# Single replacements in a minibinder against a TLDc domain-containing protein

The target was a TLDc domain-containing protein from Pseudomonadota.

Target sequence: MTPGTVYLHKDFLFADGTTKDKYLVVLGNLKNGIVLVAKTTSQGHHYRNDFGCQSGNRFAAFFFPANSTCFQKNTWVCLSDFYEISENKLTQGLATGDVFRIGHLGNMFTRDVQFCAKGSDDISEAQESMIDGSLAPR

Starting binder: EELRPSASANETFEQRIERREARRQRGGGRLQAARRRFERRSAMRQRVFLELKAAMERDPEFGERVRQGPGGFPAALVRAIEAQ

This is the structural model for those sequences.
Amino acid sequence: MTPGTVYLHKDFLFADGTTKDKYLVVLGNLKNGIVLVAKTTSQGHHYRNDFGCQSGNRFAAFFFPANSTCFQKNTWVCLSDFYEISENKLTQGLATGDVFRIGHLGNMFTRDVQFCAKGSDDISEAQESMIDGSLAPR
Amino acid sequence: EELRPSASANETFEQRIERREARRQRGGGRLQAARRRFERRSAMRQRVFLELKAAMERDPEFGERVRQGPGGFPAALVRAIEAQ
């Protein structure tokens, strides 16, 4: 699971028990099979519409205008919550059709998102280390 | 089976506020400086994006060449940014 890869996860389970289809962006990984991901939204009412990172005391995110990457819609990568998931679980989802690979952000934008995530008030030191250990190449 | 949020998703609101404040205090000026450098980089990405879109609108033949070229608009945008 390479940083910058975008997956569609069918029926992504939220903490409140609800499910929804979600695009996920890989931010980092550990060699022991843990992947750090962020969810996305196409609903922008809490966010700014400027390309790139928005952080600080509000909702941290990284904005991609429609068609600037493999995202076809205006897309905010949400950087106020992070998910650590099993690489084996994602691989199983790919095999069963519960997860689809959509594309990749490219190395430049992957690094932009990774650095934006490290600037979030909501990232942990362990999650920063996952990103630092798997920075996308220049 | 099902994907669960990370352990940090289980913290209380007060624990989250305390963690965020502790992070700000540890990071101090270095966190702020990193955010400013990052904001400048994002502003440049935005400027190049808008300039490329405007150029494509002004010249529809150029716009079509961009869309049909290798990697389409995303690759052309990356090349335009790298040319900065």

Every structure and effect on binding described here was predicted computationally, not measured.

## F73→R

In the starting design, which served as the first reference, F73 on the binder's fourth helix rested against target S68. With arginine there, predicted binding was far weaker. R73 only grazed target N67, and binder R45 lost contact with target M108. A flexible, charged chain probably covered this loop less well than the flat ring.

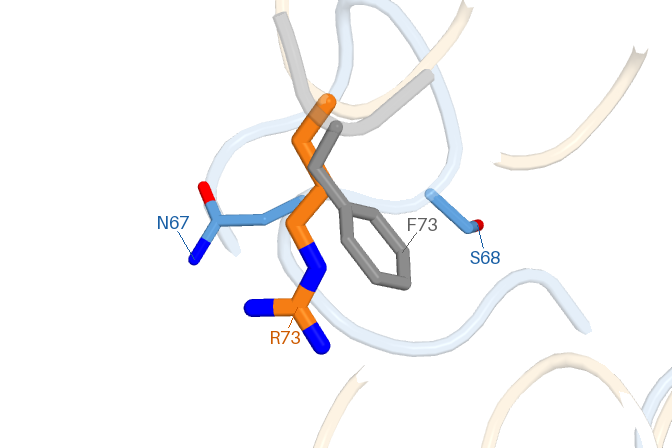
F73→R beside target N67 and S68, with the old side chain in gray, the new one in orange and target residues in blue. The close-ups each come from a single predicted structure, whose polar contacts are dashed; the description keeps to bonds found in a majority of the models.

## F49→Y

F49, on the binder's second helix, lay against target F51 and P65. Adding a hydroxyl to its ring was predicted to be neutral, so the reference stayed as it was. Tyrosine kept the same partners, suggesting that either aromatic ring suited this nonpolar patch.

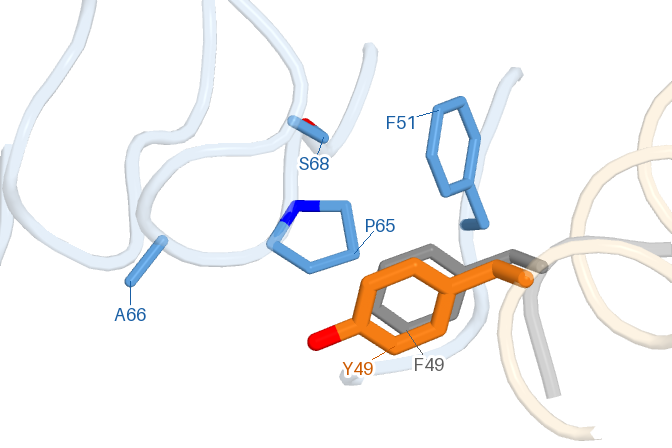
F49→Y with target F51, P65, A66 and S68.

## R20→A

From the binder's first helix, R20 formed salt bridges with target D121 and D122. The alanine variant ranked lower. A20 still touched D121 but could not pair with its charge, and binder R16 and R19 lost hydrogen bonds to the target backbone. Removing the positive charge likely loosened the helix on this acidic loop.

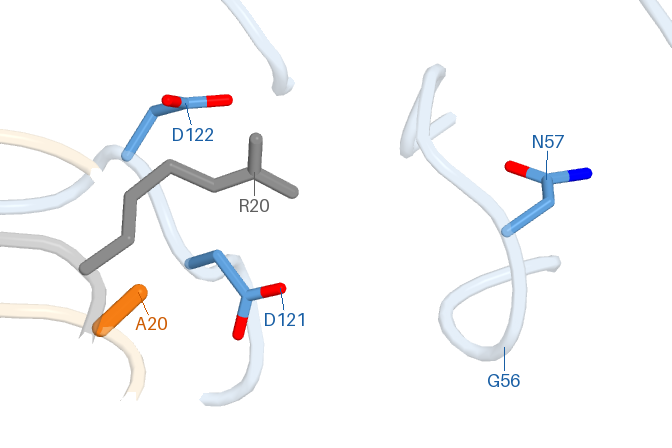
R20→A near target G56, N57, D121 and D122.

## L77→Y

Binder L77, in the fourth helix, nestled against target F51 and F109. The tyrosine variant was expected to be a far weaker binder. Its placement on the target was too uncertain for contacts to be read. One possibility is that a longer, polar-tipped side chain did not fit beside the target's rings.

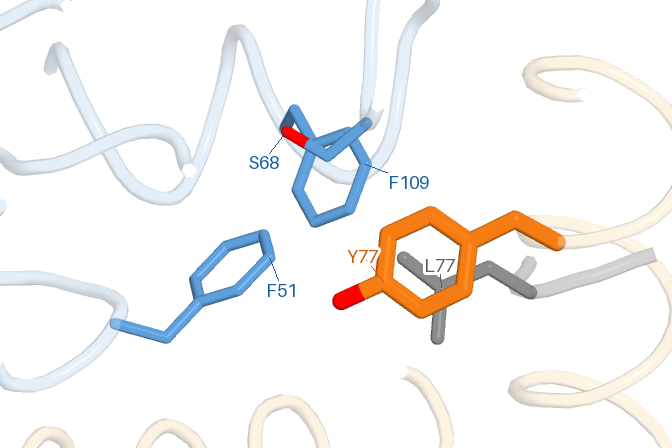
L77→Y with target F51, S68 and F109.

## F38→E

The ring of F38, in the binder's second helix, touched target C53, F62, D112, F115 and C116. Glutamate left predicted binding about the same and was not kept. Of those partners, E38 retained only C53. The ring apparently contributed less than its broad footprint suggested.

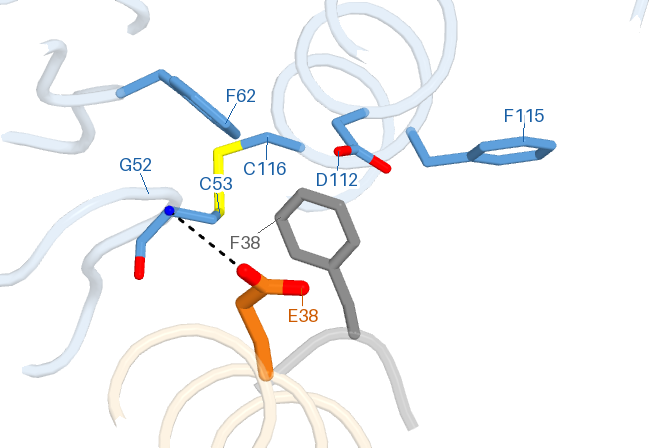
F38→E among target G52, C53, F62, D112, F115 and C116.

## S8→F

S8, in the binder's N-terminal loop, only brushed target F82 and Q127. Phenylalanine was predicted to be beneficial, and this variant became the reference.

F8 lay along target D122, I123 and S124. Nearby, binder R19 gained a salt bridge to target D122 and shifted its hydrogen bond to the backbone of D121. The large ring probably covered surface that serine could not reach.

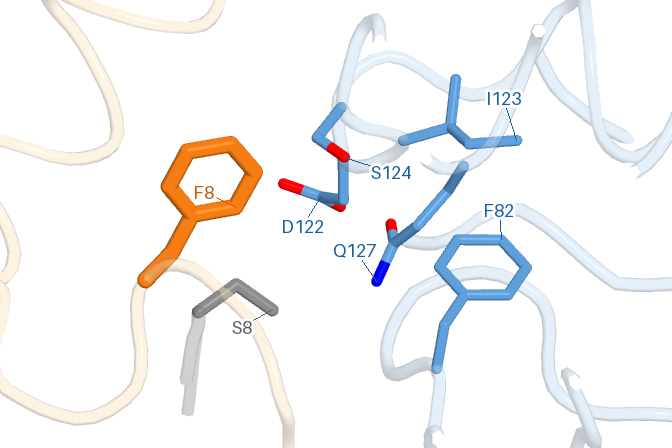
S8→F with target F82, D122, I123, S124 and Q127.

## E82→P

Near the end of the fourth helix, binder E82 leaned on target M108. The proline variant ranked about level with the reference and was set aside. P82 made no consistent contact with the target, so the original contact was probably dispensable. Proline often disrupts helices, but there may have been little to disrupt so close to the terminus.

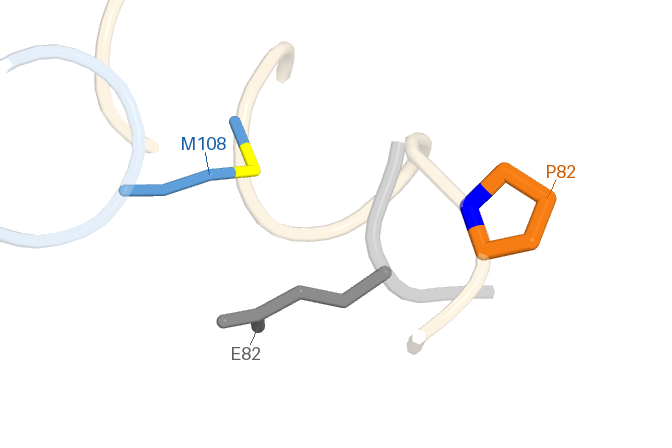
E82→P next to target M108.

## R35→P

R35, in the binder's second helix, hydrogen-bonded to the backbone of target G119 and formed a salt bridge with D121. Predicted binding was weaker with proline. Both interactions disappeared, while binder L31 picked up contacts with target C53 and S55. The cost could reflect the missing arginine, a distorted helix or both.

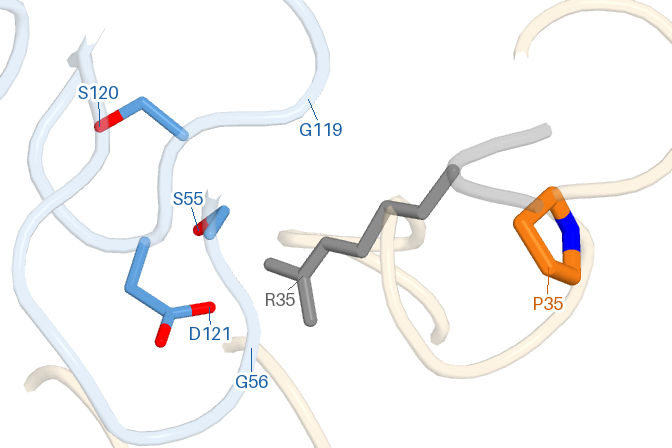
R35→P near target S55, G56, G119, S120 and D121.

## P74→A

Binder P74 sat in the fourth helix against target S68 and T69. This replacement was predicted to be deleterious. Alanine reached only S68, and farther away binder S42 lost its hydrogen bond to the backbone of target C53. Proline's rigid ring may have both filled space and helped position the helices.

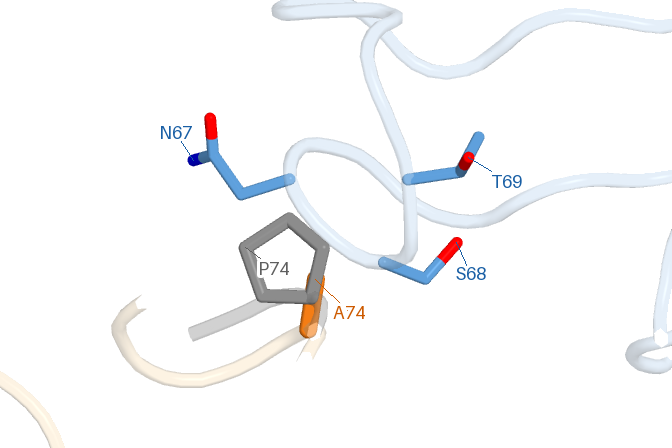
P74→A beside target N67, S68 and T69.

## I81→W

I81, on the binder's fourth helix, made hydrophobic contact with target M108 and F109. Tryptophan ranked lower. W81 kept both partners, but binder V78 lost target F109 and binder E82 lost target M108. The bulky indole likely held its neighbors away from the surface.

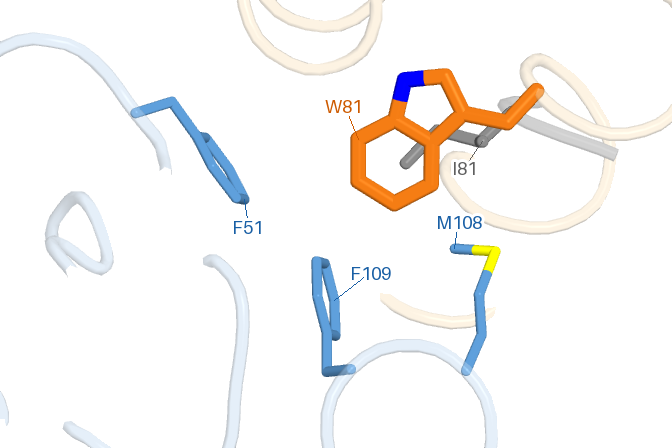
I81→W with target F51, M108 and F109.

## R19→H

In the reference, R19 on the binder's first helix paired with target D122 and hydrogen-bonded to the backbone of D121. Histidine made predicted binding far weaker.

H19 had no stable partner on the target. The losses also spread, taking in the hydrogen bond from binder R23 to target K118 and the salt bridge from binder R35 to target D121. Shorter and mostly uncharged, histidine probably could not support this network.

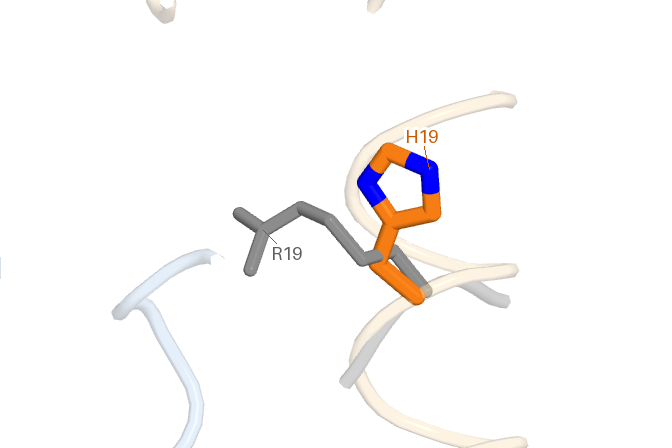
R19→H, with the old binder laid onto the new pose and no target residue near enough to draw.

## L31→M

Binder L31, in the second helix, covered target G119. With methionine, the design was expected to be a weaker binder. M31 gave up that contact and merely skimmed target D121. Glycine leaves the backbone exposed, and branched leucine may have sat on it more snugly than flexible methionine.

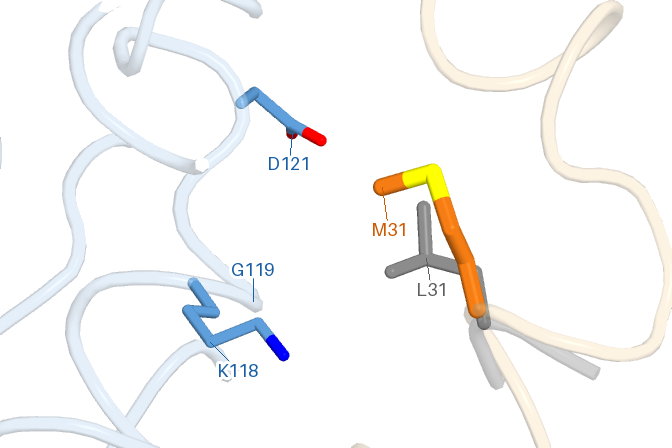
L31→M near target K118, G119 and D121.

## F49→Y alongside F8

Binder F49 still touched target F51 and P65 when tyrosine was tried again, now in a reference carrying F8. This time the variant ranked higher and became the new reference.

Y49 kept the same partners, and binder R16 regained a hydrogen bond to the backbone of target S80. That bond had also returned in variants that did not improve, so the contacts did not explain the gain. Given the earlier neutral result, the hydroxyl's benefit remained uncertain.

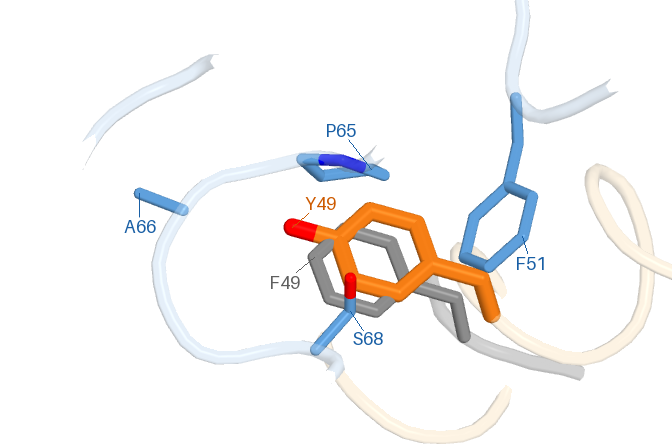
F49→Y with target F51, P65, A66 and S68 around it.

## R24→P

R24, on the binder's first helix, lay against target D121 and formed a salt bridge with it. Proline was predicted to be strongly deleterious. P24 had no lasting contact with the target, and binder F8 came away from target I123 and S124. Besides removing a charge, proline probably bent the helix and unsettled the surrounding interface.

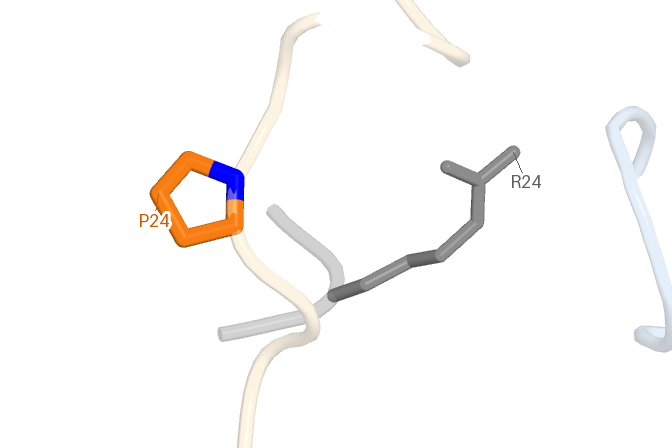
R24→P, with the old binder superimposed on the new pose and no target residue close enough to show.

## L3→I

Near the binder's N-terminus, loop residue L3 touched target F12 and I85. Predicted binding was essentially unchanged with isoleucine, so leucine stayed. I3 kept those contacts and added target H9 and Y83. The site seemed to accept either isomer, and touching more residues brought no evident advantage.

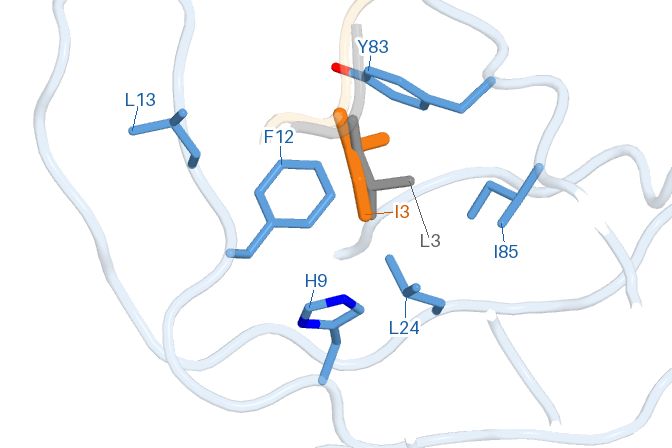
L3→I among target H9, F12, L13, L24, Y83 and I85.

## F8→N

In the reference, binder F8 stretched from its loop across target D122, I123 and S124. The asparagine variant ranked lower. N8 made only glancing contact with target F82 and D122. Like the original serine, it was small and polar, which supported the idea that this position benefited from a large nonpolar surface.

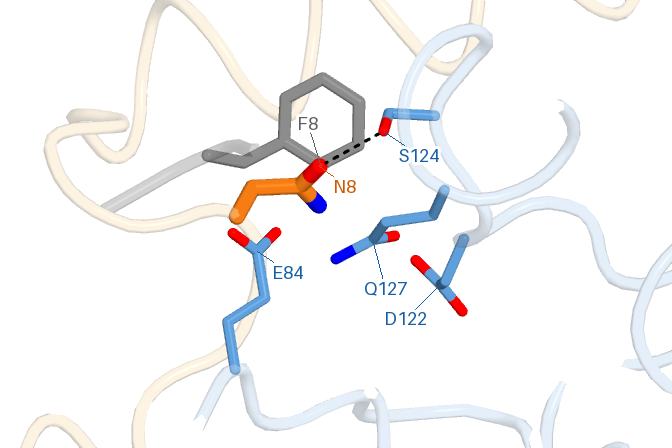
F8→N near target E84, D122, S124 and Q127, with the old binder laid onto the new pose.

## F38→N

By this stage, F38 in the binder's second helix touched only target F115. Predicted binding was stronger with asparagine, and the replacement was kept.

N38 contacted target C53 and F115 and formed a hydrogen bond to the F115 backbone. An amide can donate a hydrogen bond to a backbone carbonyl, whereas a phenyl ring or a charged carboxylate cannot. That may explain why asparagine helped where glutamate had been neutral, although the two were tried in different references.

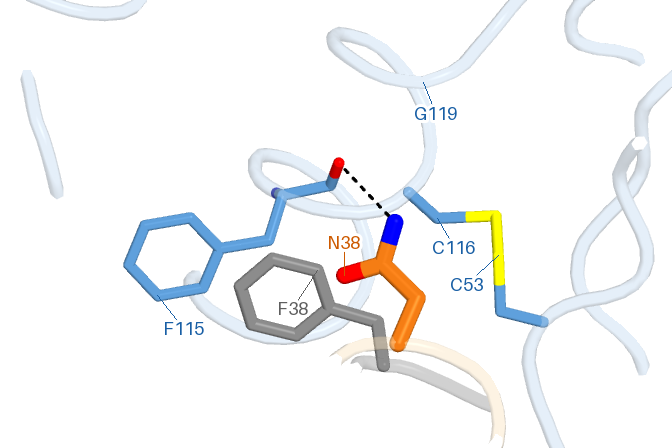
F38→N with target C53, F115, C116 and G119.

## S8→F, F38→N and F49→Y together

The best design carried these three replacements and ranked far higher than the start, with a confidently predicted interface.

Final binder: EELRPSAFANETFEQRIERREARRQRGGGRLQAARRRNERRSAMRQRVYLELKAAMERDPEFGERVRQGPGGFPAALVRAIEAQ

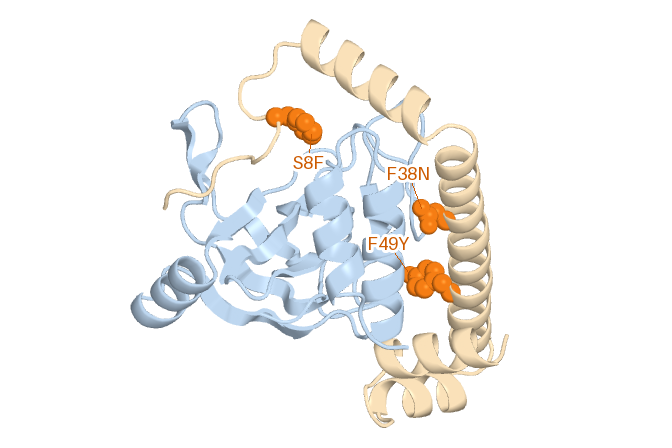
The final complex, with the target in pale blue, the binder in pale orange and side chains that differ from the start as orange spheres.

## What this target wants from a binder

The predictions favored arginines around the target's acidic D121 and D122. Binder R16, R19, R20, R23, R24 and R35 gathered there, supplying salt bridges and hydrogen bonds to the target backbone. Every replacement tried in this group ranked lower. Next to it, phenylalanine was preferred at binder position 8 and leucine at 31.

Around target F51, M108 and F109, the predictions favored medium-sized hydrophobic side chains, namely binder L77 and I81. Either aromatic ring tried at binder position 49 served, with tyrosine possibly ahead, while binder F73 and P74 suited the target loop around S68. At binder position 38, a small amide able to reach the target backbone did best. Positions 3 and 82 tolerated the replacements tried.

The predictions argued against larger aromatics at binder positions 77 and 81, arginine at 73, small polar residues at 8, and any trade of the helical arginines for proline or a shorter side chain.